The target is the Holliday junction nuclease RuvC.

Target sequence: MTKILALDIATSTGVCVGKAGDKPLCWSENMGKGEDEKRLAKMLTTTNSLILTHKPDFVAMEAPVGGAKANFLLIGYWQVVRAVVAHHKVPGKTFAISEIRKHFLGKNLTTRDFPTLKHSAAKKAIKEHVVARCQMLKWDVPNDDAADAAALWHLAMSRQSRGYQAAPTGGLF

Starting minibinder sequence: MDIDELSPEEMVRQAVIYLNELSRRRGQPLPSEEKLREALRRLFDHNEEIFRVLLRRLQADYDAN

Here is the predicted structure of the unmutated complex.
């Protein structure tokens, strides 16, 4: 059975790990409030420990690293995770948030789907849909970050069970 | 460039060079060079083998242009 580790990469990183057919284990790892240097180092050690502990067959990643608004810290986290995954010779792929939402919610919900809500309220509504879906599946998600990682895990798992090749085709990131 | 022949200080410096250029190509901001060097040195000190993998990926990205 393929074991997938899913990482929703941020300062509060969502983590989800499990095999097909099992209830996944979901939580979050916080990189702290310290200097960027310490947070990047914490991401390295956290990712390394997760791989050594859980021995996944595949690592699924999501990070908001596209576009002109990406910042150094988020790009740095993502690059560190990718380096750790490559070091352990585990296949991995970065998935787009739109692809995750389309899979997990049946539709790529965006703030445009809630035109009567202010932007922050619309973002909260999307998060609530992800949490609600996890609850319907009877998954124990302690917070929004864990729920997002579980949604990512679910997409990655569905691609593996269809004989989907897991090799990343990503660009420079 | 042969990464295996670089000293620790040269590896950190080379990573800075690659990150500056890749950031420039993508229009993405970097911290000051001082903070960037400190972050990279701290990563190197935490795990040299993983840092070498990071540096090889940066080199590959740099060379792909």
């Amino acid at each position: 059975m393929t074991k997938i580790l899913a990482l929703d990469i941020a300062t509060s990183t969502g983590v989800c790990v499990g095999k097909a057919g099992d209830k996944p284990l979901c939580w979050s790892e916080n990189m702290g409030k310290g200097e960027d240097e310490k947070r990047l180092a914490k991401m390295l050690t956290t990712t390394n420990s997760l791989i050594l502990t859980h021995k996944p067959d595949f690592v699924a990643m999501e990070a908001p690293v596209g576009g002109a608004k990406a910042n150094f810290l988020l790009i740095g986290y993502w690059q560190v995770v990718r380096a750790v995954v490559a070091h352990h010779k585990v296949p991995g792929k970065t998935f787009a948030i739109s692809e995750i939402r389309k899979h997990f919610l049946g539709k790529n919900l965006t703030t445009r789907d809630f035109p009567t809500l202010k932007h922050s309220a619309a973002k909260k509504a999307i998060k609530e849909h992800v949490v609600a879906r996890c609850q319907m599946l009877k998954w124990d998600v302690p917070n929004d970050d864990a729920a997002d990682a579980a949604a990512l895990w679910h997409l990655a798992m569905s691609r593996q069970s269809r004989g989907y090749q897991a090799a990343p085709t990503g660009g420079l990131f | 460039m042969d990464i295996d022949e670089l000293s620790p200080e040269e590896m950190v410096r080379q990573a800075v060079i690659y990150l500056n250029e890749l950031s420039r190509r993508r229009g993405q901001p970097l911290p000051s060079e001082e903070k960037l060097r400190e972050a990279l040195r701290r990563l190197f000190d935490h795990n040299e083998e993983i840092f070498r993998v990071l540096l090889r990926r940066l080199q590959a990205d740099y060379d792909a242009n």

Every gain, loss and neutral effect described here is a computational estimate, and the structures are likewise computed rather than measured.

The first variant carries V53A, in helix 3 of the binder, and far outperforms the starting design in silico. With Val53, the binder cannot be placed reliably on RuvC. With Ala53 it takes a defined position, resting the methyl group against the target's His87. A likely reason is that the helix needs a close approach here, which branched valine obstructs. This variant becomes the reference, the best design so far, on which further substitutions are made and judged.

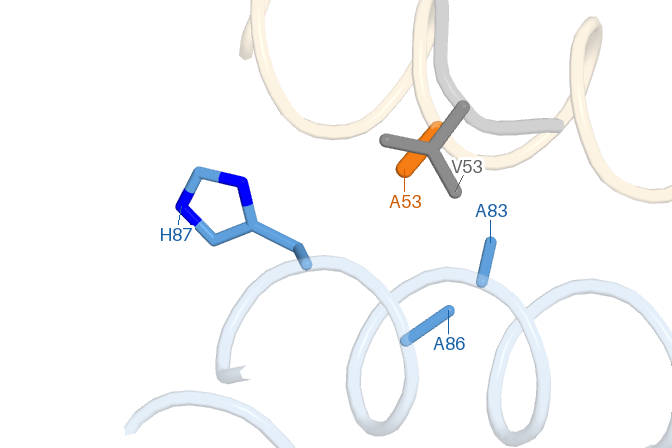
V53A, with the old side chain in gray, the new one in orange, and target residues Ala83, Ala86 and His87 in blue. In every panel, a dashed line is a polar contact in that particular model; the text follows the consensus of the predictions, so the two can differ.

With R57N, one turn along helix 3, predicted binding is greatly improved. Arg57 lies against the target's Ala86 but brings its positive charge close to the target's Arg82. The shorter, neutral Asn57 instead packs against Arg82 and hydrogen bonds to its backbone. Relief of repulsion and a better polar fit may both contribute. R57N joins V53A in the reference.

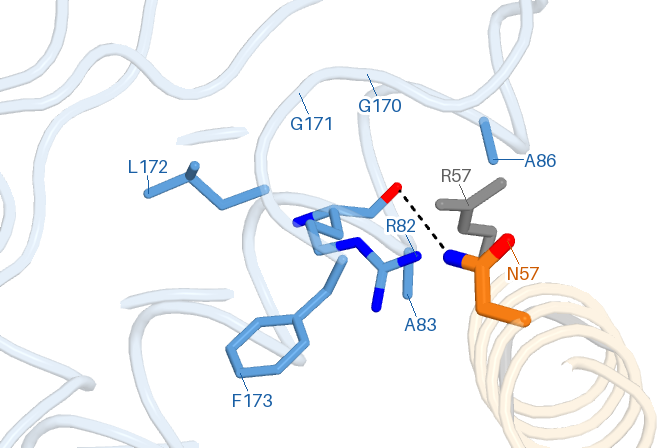
R57N with target residues including Arg82, Ala83 and Ala86.

A53V puts valine back in helix 3 and is expected to hurt badly. Ala53 touches the target's Ala83 and His87, while Val53 also reaches Ala86. Contacts are gained and lost elsewhere, and the binder's Asn57 gives up its hydrogen bond to the target backbone. The extra bulk seems to disturb how the helix sits, so Ala53 stays.

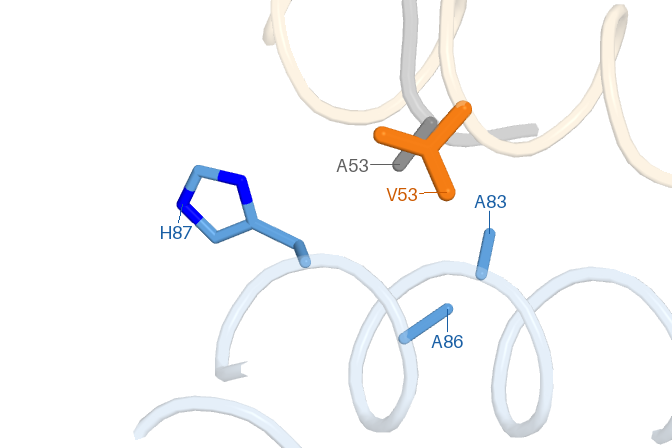
A53V beside the target's Ala83, Ala86 and His87.

The next variant pairs N20K in helix 1 with R42F in helix 2, and it outperforms the reference in silico. Neither residue at position 20 makes lasting contact with RuvC. Arg42 touches only the target's Glu37, whereas Phe42 extends across Glu37, Lys38 and Ala41. Among other rearrangements, the binder's His46 gains packing with the target's Leu44 and a hydrogen bond to Thr45. The broader reach of the ring is a possible explanation, but the paired change cannot assign credit. Both substitutions enter the reference.

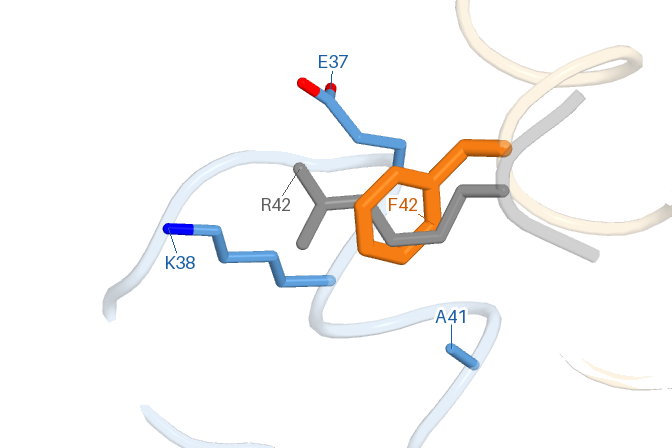
R42F with the target's Glu37, Lys38 and Ala41.

N47W, in the loop between helices 2 and 3, sharply reduces predicted binding. Both asparagine and tryptophan touch the target's Leu44, but the binder shifts as a whole. In its other interface loop, Gln28 loses a hydrogen bond to the backbone of the target's Val65, and Pro29 leaves the target's Ala70 and Asn71. The large indole apparently fits only at the expense of these contacts. Asn47 is retained.

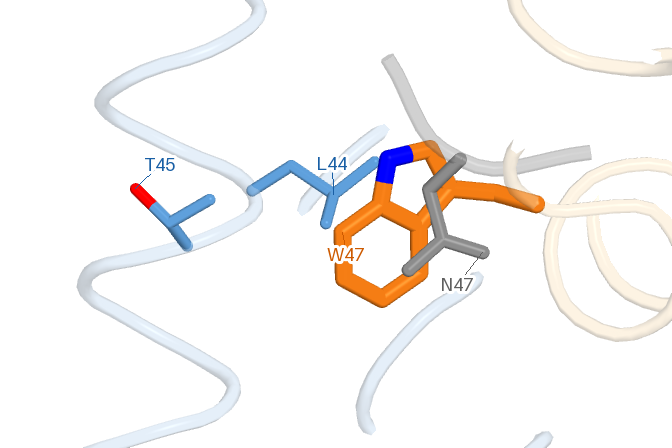
N47W next to target residues Leu44 and Thr45.

Together, L54I and N57E in helix 3 underperform by a wide margin in silico. In the reference, Leu54 rests on the target's Ala83 and Asn57 bonds to the backbone of the target's Arg82. The variant has no dependable bound arrangement, so its contacts cannot be compared. Isoleucine branches closer to the backbone than leucine, and glutamate adds length and charge, so either could spoil a close fit. Neither is kept.

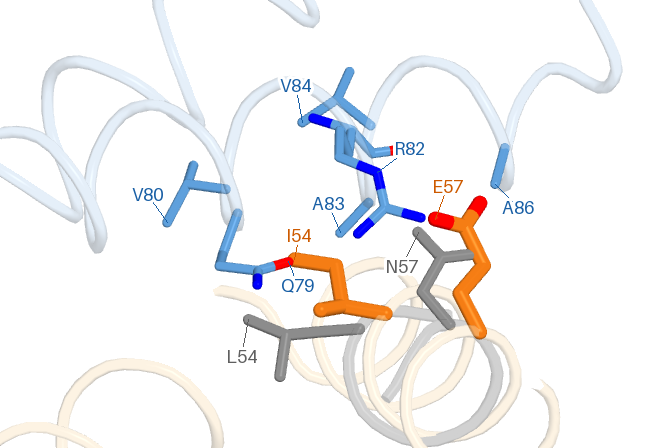
L54I and N57E, overlaid on the reference pose, with target residues including Arg82, Ala83 and Ala86.

P31L, in the loop before helix 2, and H46M, within that helix, are jointly expected to hurt a great deal. Pro31 lies against the target's Phe72, while Leu31 finds no stable partner. Met46 still touches the target's Ala41 but lacks histidine's packing with Leu44 and hydrogen bond to Thr45. The binder's Pro29 also comes away from the target, and new contacts elsewhere evidently do not compensate. Either damaged patch could account for the result, and the reference stands.

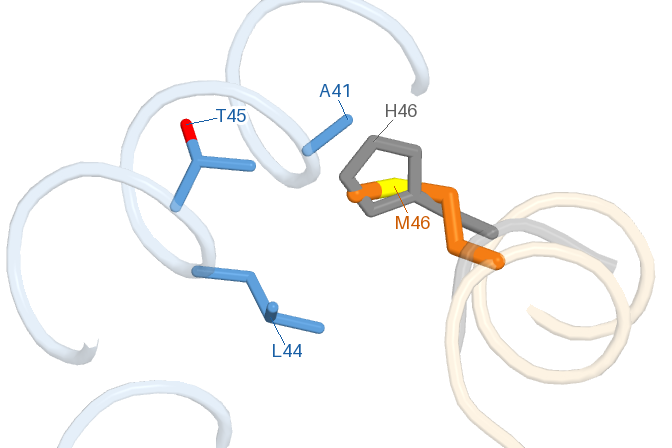
H46M with the target's Ala41, Leu44 and Thr45.

Predicted binding is reduced when H46Y in helix 2 is combined with D61Q in helix 3. Tyr46 preserves histidine's contacts with the target's Ala41, Leu44 and Thr45, although the binder's Leu43 parts from the target's Val80. Asp61 forms a salt bridge with the target's Arg82, which neutral Gln61 trades for a hydrogen bond to Gln79. Losing the charge pair is a plausible cost, but the larger ring at 46 may also matter. The pair is dropped.

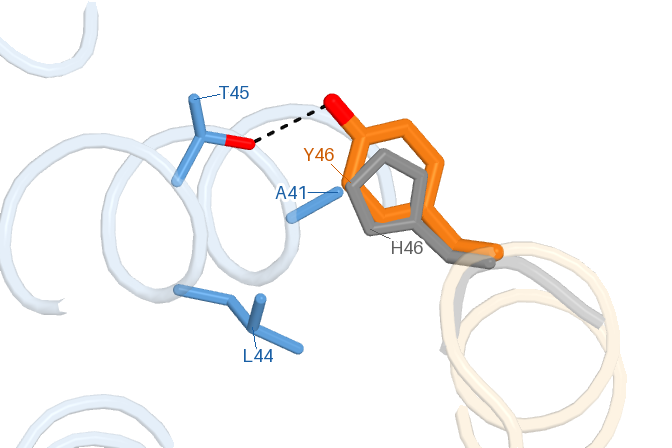
H46Y alongside target residues Ala41, Leu44 and Thr45.

A variant with P29W in the loop before helix 2 and I50T in helix 3 severely underperforms in silico. In the reference, Pro29 fits against the target's Ala70, Asn71 and Ile75, and Ile50 sits among the target's Leu44, Ala83, Val84 and His87. No reliable placement emerges for the variant. Threonine would put a smaller, polar group in a largely hydrophobic site, while tryptophan would replace a compact, rigid loop residue with a bulky one. Their effects cannot be separated, and both are discarded.

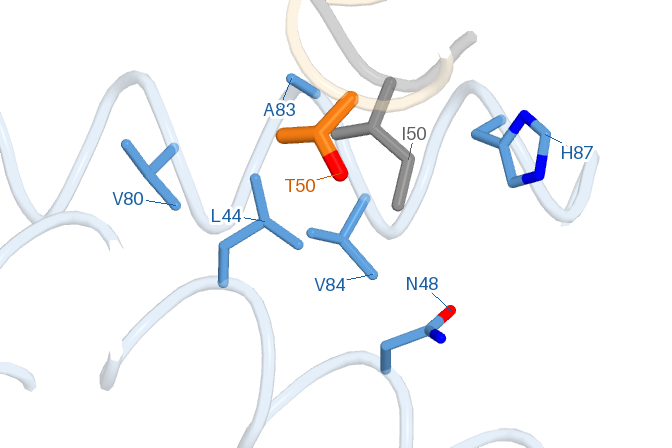
I50T, superimposed on the reference pose, with target residues including Leu44, Ala83, Val84 and His87.

N57W alone, in helix 3, greatly reduces predicted binding. It removes the amide that bonds to the backbone of the target's Arg82, and the modelled complex becomes too uncertain to interpret. Since arginine also fares poorly here, the position probably suits a short polar side chain better than a large one. Asn57 remains.

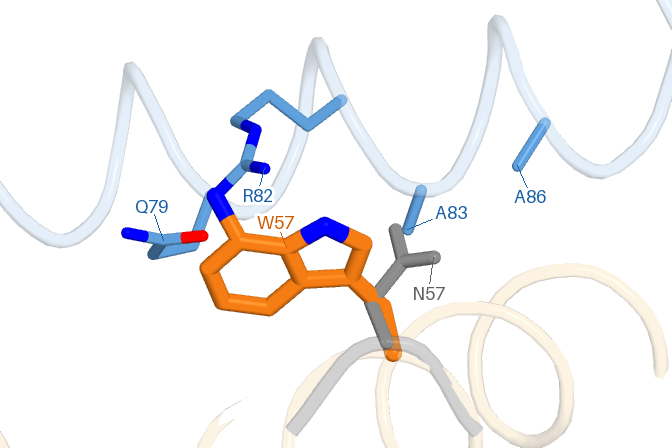
N57W with the target's Gln79, Arg82, Ala83 and Ala86.

L43K, in helix 2, is expected to hurt severely. Leu43 nestles against the target's Leu40, Ala41 and Val80, whereas the lysine variant has no well-defined position on RuvC. Burying a charge among these nonpolar side chains would strip away its water without supplying a partner, which may explain the loss. The reference keeps leucine.

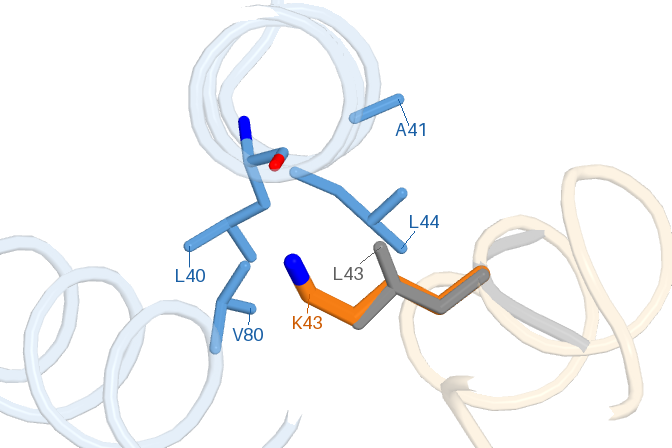
L43K, laid onto the reference pose, with target residues Leu40, Ala41, Leu44 and Val80.

F42S, also in helix 2, leaves predicted binding essentially unchanged. Serine retains contact with the target's Glu37 but does not reach Lys38 or Ala41, and the binder's His46 loses its hold on the target's Leu44 and Thr45. In possible compensation, the binder's Glu38 and Ala39 now meet the target's Glu37, and its Leu30 meets the target's Phe72. The aromatic ring thus appears dispensable. The earlier gain from N20K with R42F may owe more to removing arginine, or to Lys20, than to phenylalanine itself. With no advantage for serine, Phe42 stays.

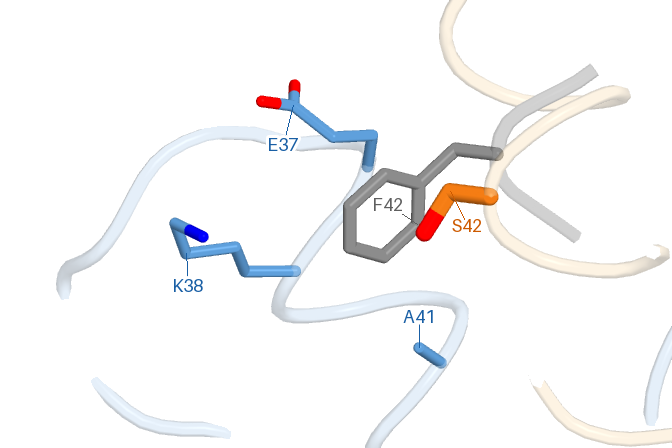
F42S beside the target's Glu37, Lys38 and Ala41.

D61E, in helix 3, performs about as well as the reference in silico. Glu61 preserves aspartate's salt bridge with the target's Arg82 and adds a hydrogen bond to Gln79, with no evident net benefit. This position seems to tolerate extra length when the negative charge is retained. Asp61 is kept.

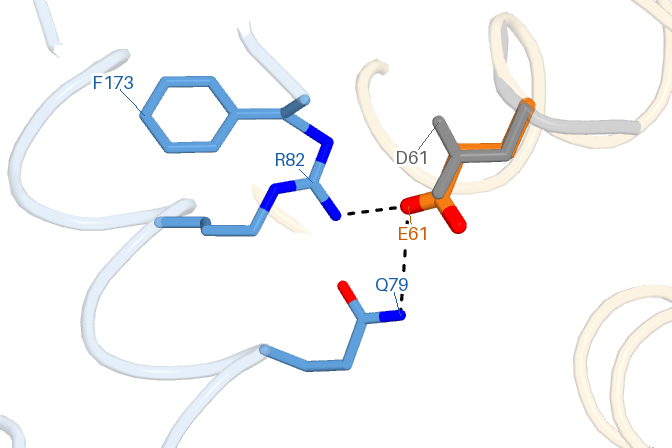
D61E with target residues Gln79, Arg82 and Phe173.

Combining H46Y in helix 2 with N57E in helix 3 strongly reduces predicted binding. Tyr46 again keeps histidine's partners, and the binder's Leu43 again loses the target's Val80. Glu57 exchanges asparagine's backbone hydrogen bond for a salt bridge with the target's Arg82 and contact with Ala86. The loss is larger than when H46Y accompanies D61Q, which points toward Glu57 without isolating it. An attractive charge pair may be a poor replacement for the close fit of a short amide. Neither substitution is adopted.

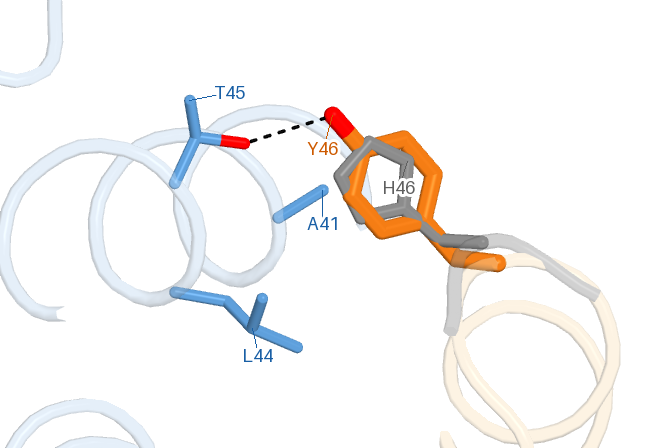
H46Y near the target's Ala41, Leu44 and Thr45.

The variant carrying Q28R, in the loop after helix 1, and A53E, in helix 3, underperforms in silico. Like glutamine, Arg28 bonds to the backbone of the target's Val65 and touches Ile75, but its neighbour Pro29 loses the target's Ala70, Asn71 and Ile75. Glu53 keeps alanine's contacts with the target's Ala83 and His87 and, like valine, extends to Ala86. Crowding at 53, disturbance of the loop, or both could be responsible. The reference is unaltered.

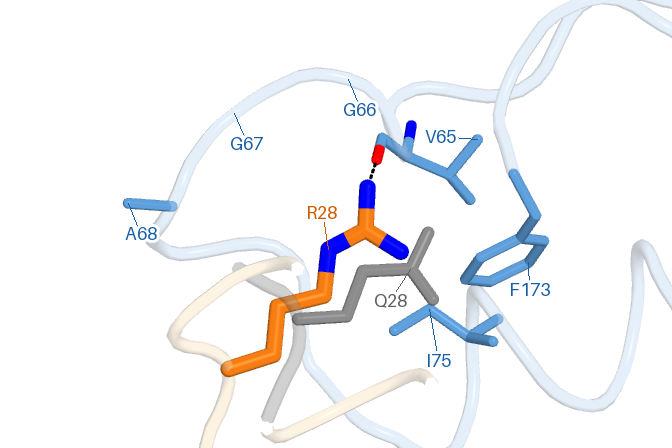
Q28R with target residues including Val65, Gly67 and Ile75.

L43A, in helix 2, is expected to hurt greatly. Alanine maintains none of leucine's contacts with the target's Leu40, Ala41 and Val80, and the adjacent Phe42 slips off the target's Lys38. Taken with L43K, this suggests that the site needs a side chain both nonpolar and large enough to fill it. Leu43 is retained.

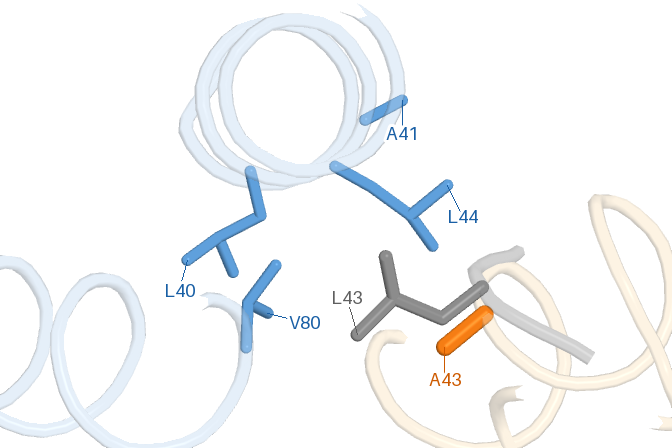
L43A with the target's Leu40, Ala41, Leu44 and Val80.

The best design overall carries N20K, R42F, V53A and R57N. It far outperforms the starting design in silico, and its interface is predicted with confidence.

Its sequence: MDIDELSPEEMVRQAVIYLKELSRRRGQPLPSEEKLREALRFLFDHNEEIFRALLRNLQADYDAN

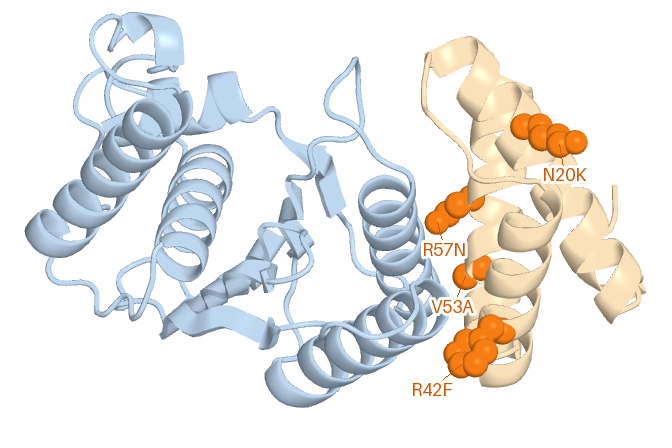
The whole final complex, with RuvC in pale blue, the binder in pale orange, and side chains that differ from the start as orange spheres.

The predictions favor a binder that lays helices 2 and 3 closely against the helices of RuvC. The clearest preferences are for tiny alanine at 53, against the target's Ala83 and His87; short, neutral asparagine at 57, bonded to the backbone of the target's Arg82; and a substantial hydrophobic side chain, leucine, at 43, against the target's Leu40, Ala41 and Val80. At 47, beside the target's Leu44, modest asparagine is much preferred to tryptophan.

Paired substitutions give less direct support to the binder's Ile50 in its hydrophobic site, His46 beside the target's Leu44 and Thr45, and the loop residues Gln28, Pro29 and Pro31, which meet the target between Val65 and Ile75. Either acidic residue at binder position 61 can pair with the target's Arg82, and position 42 accepts serine about as well as phenylalanine.

The predictions disfavor added bulk at 47, 53 and 57, a positive charge at 57, and lysine or a very small side chain at 43. They do not consistently reward extra contacts, so a substitution is best judged by whether the rest of the interface stays seated around it.